The target was ORF45, or possibly one domain of it. Its binding site combined a surface of helices and loops with a largely hydrophobic C-terminal tail.

Target sequence: MEYRTKDGDVVDDICYRQYGRSDYALQVYELNPGLAEYGPRLPAGLIIQLPEISKPETPELPKISLFD

Starting minibinder, 93 residues: SKYTEKIVEKAIEKLKKHFPDLEKHRKILVKILLRALEIAEENGLSFAELFLIALDNINEYMRLVEPGLPPGEGGHASFAYFMLKEVIRIANQ

Predicted complex (target, then binder):
């Protein structure tokens, strides 16, 4: 689906609003070549494609702690 | 491993202006990213798997140290994406 950005949009927040989770940010960046060149905070007026996700997936990997 | 703290520090230095709230946690975030990269290299993980491991740990750490931050407000997924791409880019020079 198409989404028109607002000034200061962050892909994380767009994903939270659309999918209820931020980890689909990866798919958004990969679906929109050149989007990353704007940096993490987007200008207004970009037309980006949001992936169609029929069922939100739970991460398949075991929980791994990388910090103390 | 082709990944070092020096490479991760170089990447975060480039990106720090975009993620000011993460700067005071730099040492732990560098460790998280370095360890995720090592695990991915050792186990042949895809970038998507690497991204999810890194993001899960960044989110968990930031939840502990910044408990008032609403989900999505921290830019943690964007941070993980940009950092991992930049570290891999530098390491492959």
């Amino acid at each position: 689906m198409e989404y028109r950005t607002k000034d200061g949009d962050v892909v994380d927040d767009i994903c939270y609003r659309q999918y209820g989770r931020s980890d689909y940010a990866l798919q958004v960046y990969e679906l929109n070549p050149g989007l990353a060149e704007y940096g993490p905070r987007l200008p207004a007026g970009l037309i980006i494609q949001l992936p169609e996700i029929s069922k939100p997936e739970t991460p398949e990997l075991p929980k791994i702690s990388l910090f103390d | 491993s082709k990944y070092t703290e020096k490479i991760v520090e170089k990447a975060i230095e480039k990106l720090k202006k975009h993620f000011p709230d993460l700067e005071k946690h730099r040492k732990i975030l560098v460790k998280i990213l370095l360890r995720a990269l090592e695990i991915a290299e050792e186990n042949g993980l895809s970038f998507a798997e690497l991204f999810l491991i890194a993001l899960d740990n960044i989110n968990e750490y930031m939840r502990l140290v910044e408990p008032g931050l609403p989900p999505g407000e921290g830019g943690h997924a964007s941070f993980a994406y940009f950092m991992l791409k930049e570290v891999i880019r530098i390491a492959n020079q």

The binder's fourth helix hydrogen-bonded to target D12 and packed against target Y29 and P40. Its third helix covered target D23 and L26 and, with the second, held the target's tail at L66 and F67. All structures and outcomes were computed, not measured, with binding judged by how a structure prediction model rated each interface. Each candidate was made from, and compared with, the best binder so far, called the reference.

## Candidate 1

A36T+A48P+A77E scored far below the starting design. Binder A77 had rested against target S22. Glutamate added hydrogen bonds to the target backbone but sat close to target D12 and D23, so charge repulsion may have contributed. Proline may also have strained the binder's third helix.

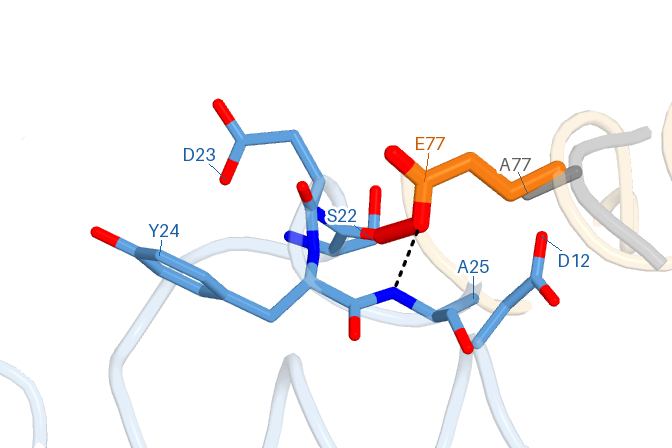
A77E, with the old side chain in gray, the new in orange, and target D12, S22, D23 and A25 in blue. Here and below, any dashes link polar atoms that lie close in one sampled model; some don't hold up in repeat predictions, and the text doesn't count them.

## Candidate 2

A36Y+N57S+A77M was predicted to bind far more weakly. The binder could not be placed reliably, leaving its new contacts unknown. Binder N57 had hydrogen-bonded to the backbone of target I64 and L66, which serine may be too short to do.

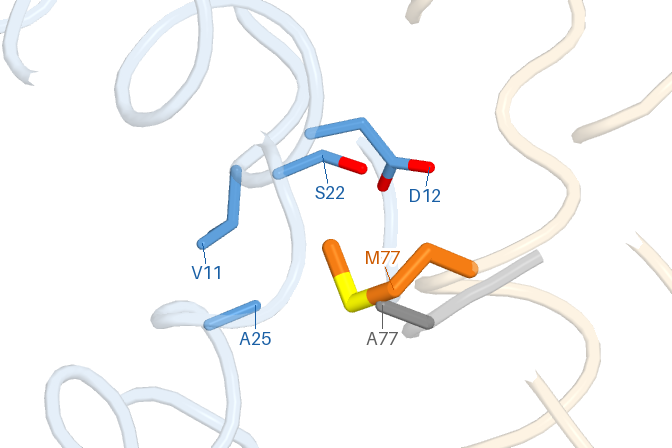
A77M with target V11, D12, S22 and A25.

## Candidate 3

F19Y+P71R+A77P was expected to be a weaker binder. Binder position 77 lost its backbone hydrogen bond to target D12, consistent with proline having no amide hydrogen to donate. Binder R71 also only grazed target Y16, where proline had packed.

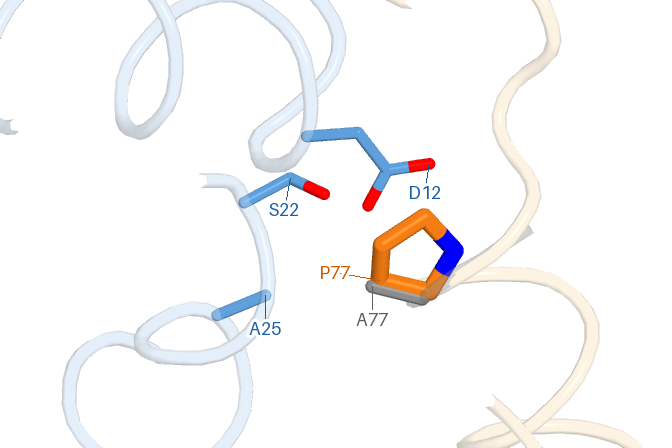
A77P with target D12, S22 and A25.

## Candidate 4

R35V+P71I+A77W scored far below the reference. The tryptophan spread onto target D23, A25 and L26, while binder F47 and L55 lost their contacts there, suggesting crowding. Binder position 71 also left target Y16.

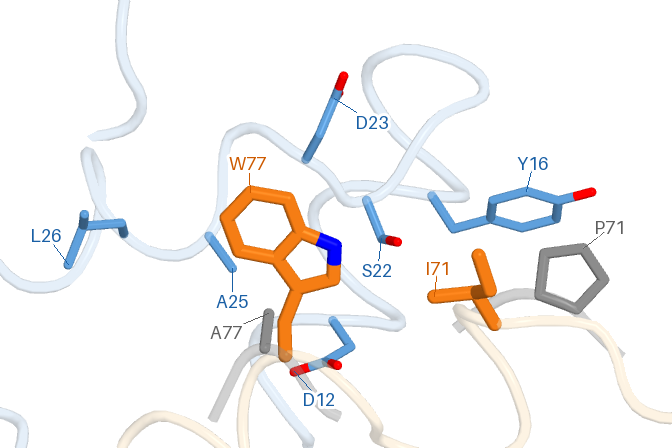
A77W and P71I with target D12, Y16, D23 and L26.

## Candidate 5

With I28K+L37K, predicted binding weakened. Binder K28 packed against target F67 more than isoleucine had, and binder position 37 had no consistent target contact before or after. The contacts did not explain the decline.

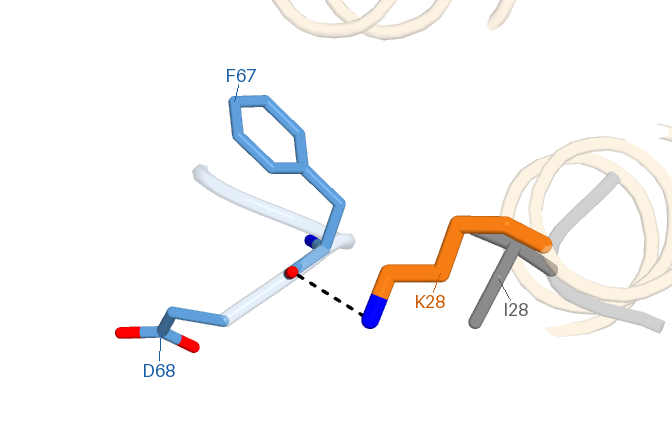
I28K with target F67 and D68.

## Candidate 6

R35H+E49K+F82Y was expected to be a much weaker binder. Binder F82 had lain against target Y29, A36, G39 and P40, of which tyrosine kept only A36. That loss may have mattered, although binder position 35 also shifted from target L66 to I64, and position 49 reversed its charge.

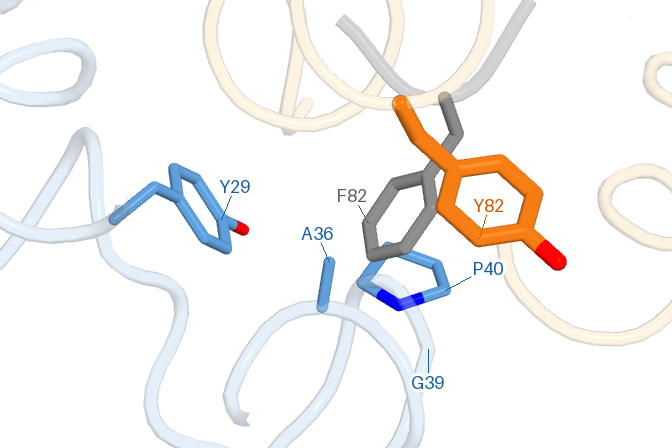
F82Y with target Y29, A36, G39 and P40.

## Candidate 7

H18I+F51M+L64W scored below the reference. Binder position 18 moved from target P40 to G39, position 51 lost target D23, and binder positions 60 and 64 both lost target F67. Any of these could have contributed.

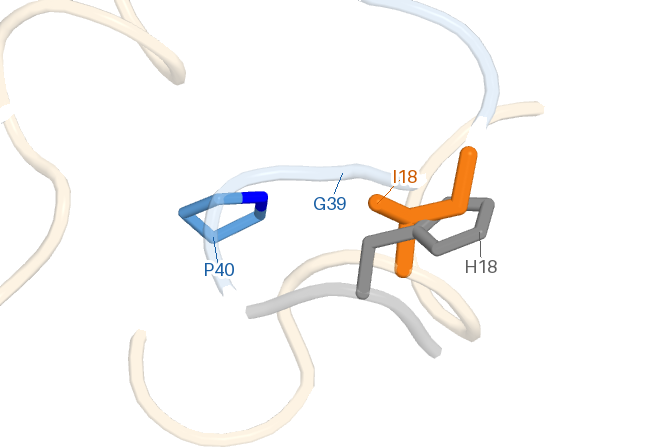
H18I with target G39 and P40, the old binder overlaid on the new pose.

## Candidate 8

F19Y+F47W+F82Y was predicted to bind more weakly. The first two changes preserved their contacts. Binder Y82 gained a hydrogen bond to the backbone of target A36 but left G39 and P40, and binder S78 lost its bond to target Y29. The added hydroxyl may have fitted poorly.

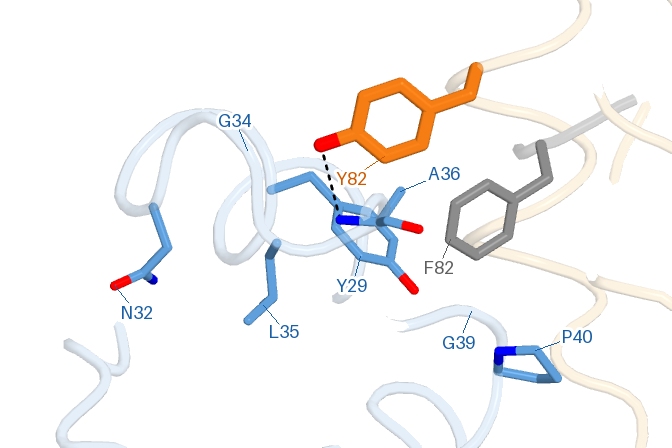
F82Y among target Y29, A36, G39 and P40.

## Candidate 9

A36L+G72M+S78E scored far below the reference. The modelled complex was too uncertain to interpret. Binder S78 had hydrogen-bonded to target D12, so a glutamate there could have been repelled.

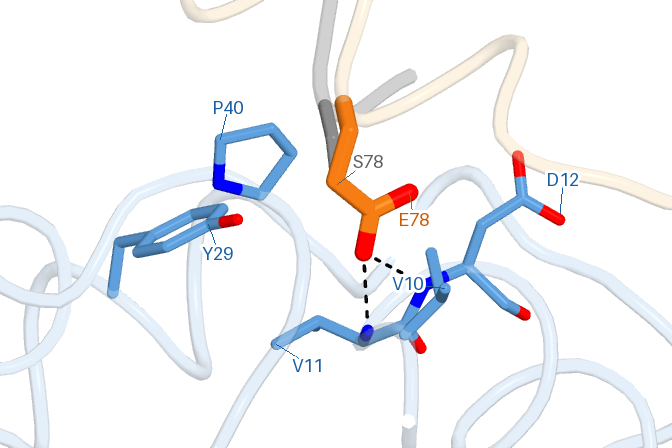
S78E with target V10, D12, Y29 and P40.

## Candidate 10

H18Y+S78T was predicted to bind more tightly and became the reference. Binder T78 kept serine's hydrogen bonds to target D12, lost the one to Y29, and added packing against target V10 and P40, plausibly through its extra methyl group. Binder Y18 stayed on target P40 and made a backbone hydrogen bond to target R41. Neither change was tested alone.

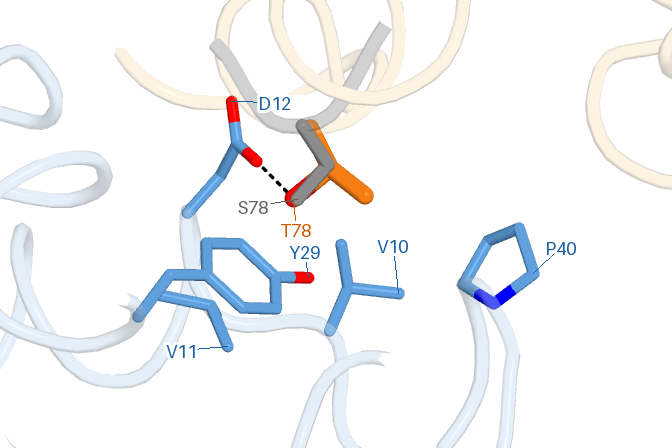
S78T with target V10, D12, Y29 and P40.

## Candidate 11

G75M scored above the reference and was carried forward. Glycine in this binder loop had only brushed target V10 and D12, whereas methionine reached target V10, P40 and R41. Its long nonpolar side chain probably covered surface that glycine left open. Elsewhere, binder K31 gained a salt bridge to target D68, and binder E49 left target L61.

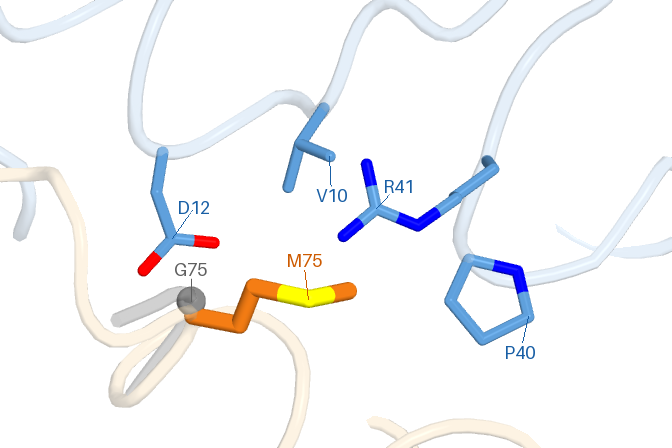
G75M with target V10, D12, P40 and R41.

## Candidate 12

L52Q left predicted binding about the same and was not kept. Leucine had packed against target D23, P59 and L61. Glutamine lost P59 but hydrogen-bonded to D23, perhaps an even trade, while several contacts along the target's tail rearranged.

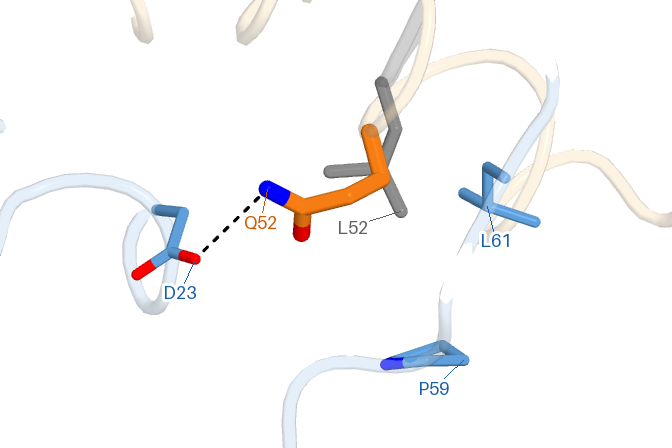
L52Q with target D23, P59 and L61.

## Candidate 13

A36L+L52F+F82E was expected to be a far weaker binder. Binder L36 and F52 added packing against target L66 and L26, respectively, but binder E82 hardly met the target patch around Y29 and P40. Replacing an aromatic ring with a charge on that mostly nonpolar surface was a likely cost.

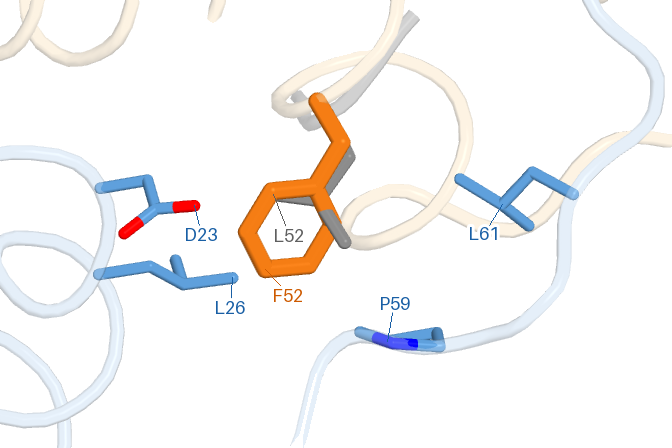
L52F with target D23, L26, P59 and L61.

## Candidate 14

L55I scored below the reference. Both side chains touched target D23, so the local contacts offered no explanation. Isoleucine's branching near the backbone may have suited the helix less well, and the salt bridge from binder K31 to target D68 disappeared.

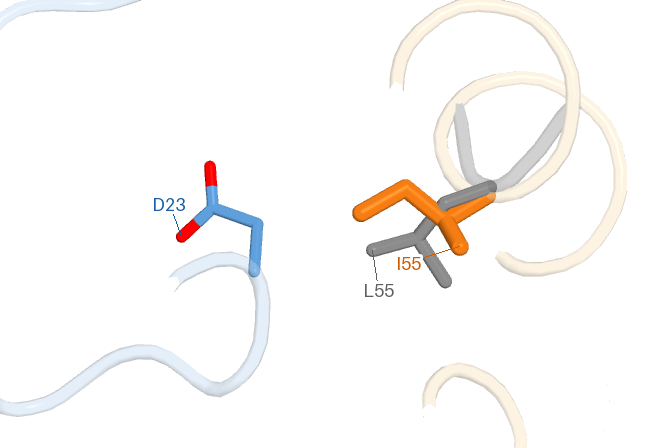
L55I with target D23.

## Candidate 15

On its own, A77M was predicted to bind far more weakly. Methionine kept the backbone hydrogen bond to target D12 and traded alanine's contact with target S22 for V11, D12, A25 and Y29. Meanwhile, binder F51 and L52 both lost target D23. The larger residue may have wedged the neighboring helix away despite making more contacts itself.

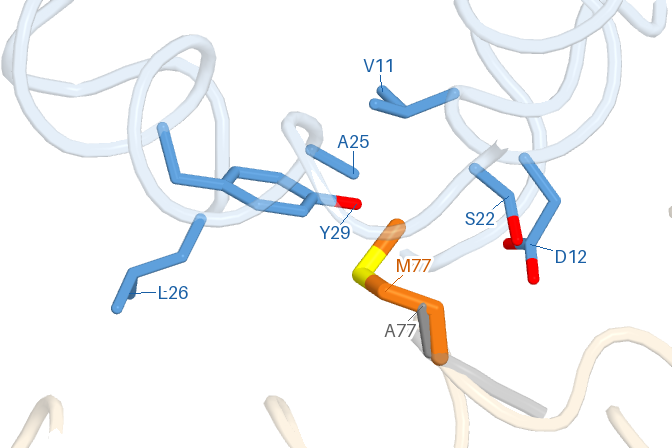
A77M among target V11, D12, S22, A25 and Y29.

## Candidate 16

Y18H+N57E+M75S scored far below the reference. Binder position 57 lost its hydrogen bonds to the backbone of target I64 and L66, probably because glutamate cannot both donate and accept as asparagine does. Binder S75 also gave up methionine's packing, while H18 remained on target P40.

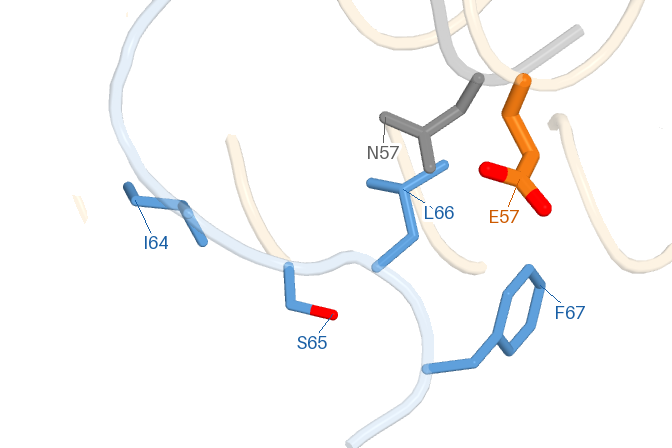
N57E with target I64, S65, L66 and F67.

## Candidate 17

I39L+F51W+G72P was expected to be a stronger binder, and all three changes were kept. Binder W51 added target A25 to the existing D23 and L26 contacts, and binder L39 stayed on target I64. Binder P72 packed against target D12, D13 and Y16, which glycine had only skimmed, though binder P71 left Y16. Broader packing and a stiffer loop may both have helped, but their effects were not separated.

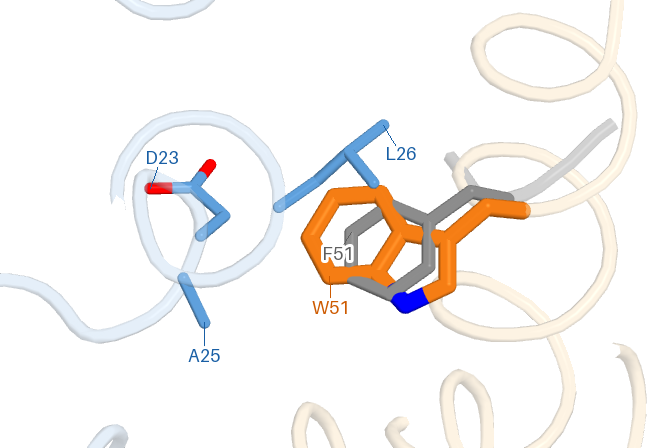
F51W with target D23, A25 and L26.

## Candidate 18

With M75T, the design was predicted to bind more weakly. Threonine kept methionine's contact with target V10 but not R41, and binder P72 lost its packing against target D12, D13 and Y16. The longer side chain may have helped seat the whole loop.

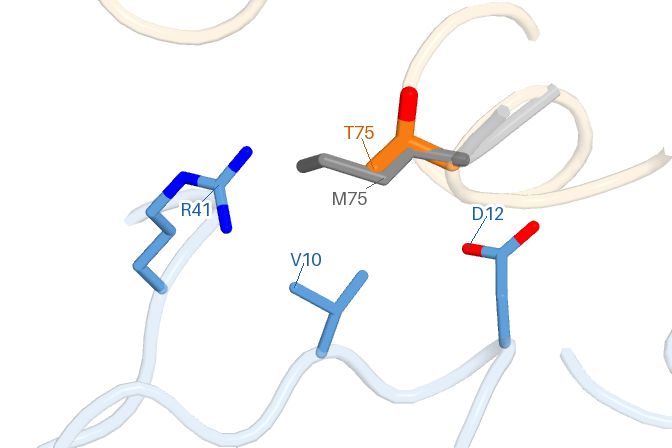
M75T with target V10, D12 and R41.

## Final design

Candidate 17 was the best overall. It carried H18Y+I39L+F51W+G72P+G75M+S78T and was predicted to bind far more tightly than the starting design, with a confidently modelled interface.

Final sequence: SKYTEKIVEKAIEKLKKYFPDLEKHRKILVKILLRALELAEENGLSFAELWLIALDNINEYMRLVEPGLPPPEGMHATFAYFMLKEVIRIANQ

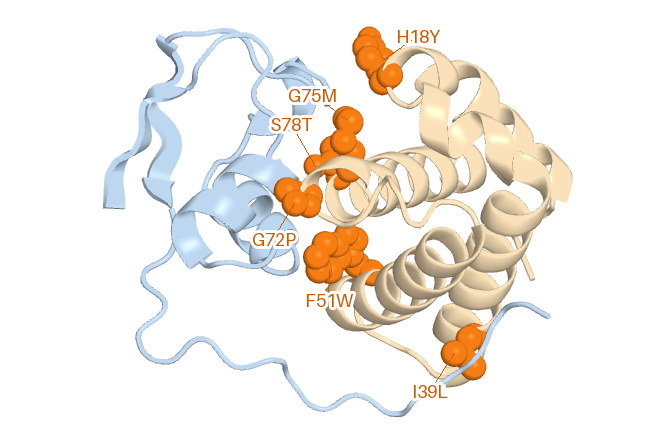
The final complex, with the target in pale blue, the binder in pale orange and side chains that differ from the start as orange spheres.

## What the target wanted

The predictions favored a binder whose backbone at positions 76 to 78 hydrogen-bonded to target D12, with a small alanine at 77 and a short hydroxyl-bearing residue, threonine in the best design, at 78. Around this anchor they favored nonpolar packing: binder F82 on target Y29, A36, G39 and P40, and a long methionine at binder 75 on target V10 and R41. Leucine was preferred to isoleucine at binder 55. Binder Y18 on target P40, W51 on target D23, A25 and L26, and P72 by target Y16 belonged to improved designs, though each arrived with other changes.

Along the target's tail, the best design used the amide of binder N57 to bond to the backbone of target I64 and L66. Hydrophobic binder residues I32, Y61 and L64 surrounded target F67, and binder L39 met target I64.

The clearest things to avoid were bulk at binder 77 and a short side chain at 75. Candidates with several changes also argued against proline at binder 77, acidic residues at 57, 77 or 78, and tyrosine or glutamate at 82. Extra contacts at one residue did not ensure tighter predicted binding, especially when its neighbors lost theirs.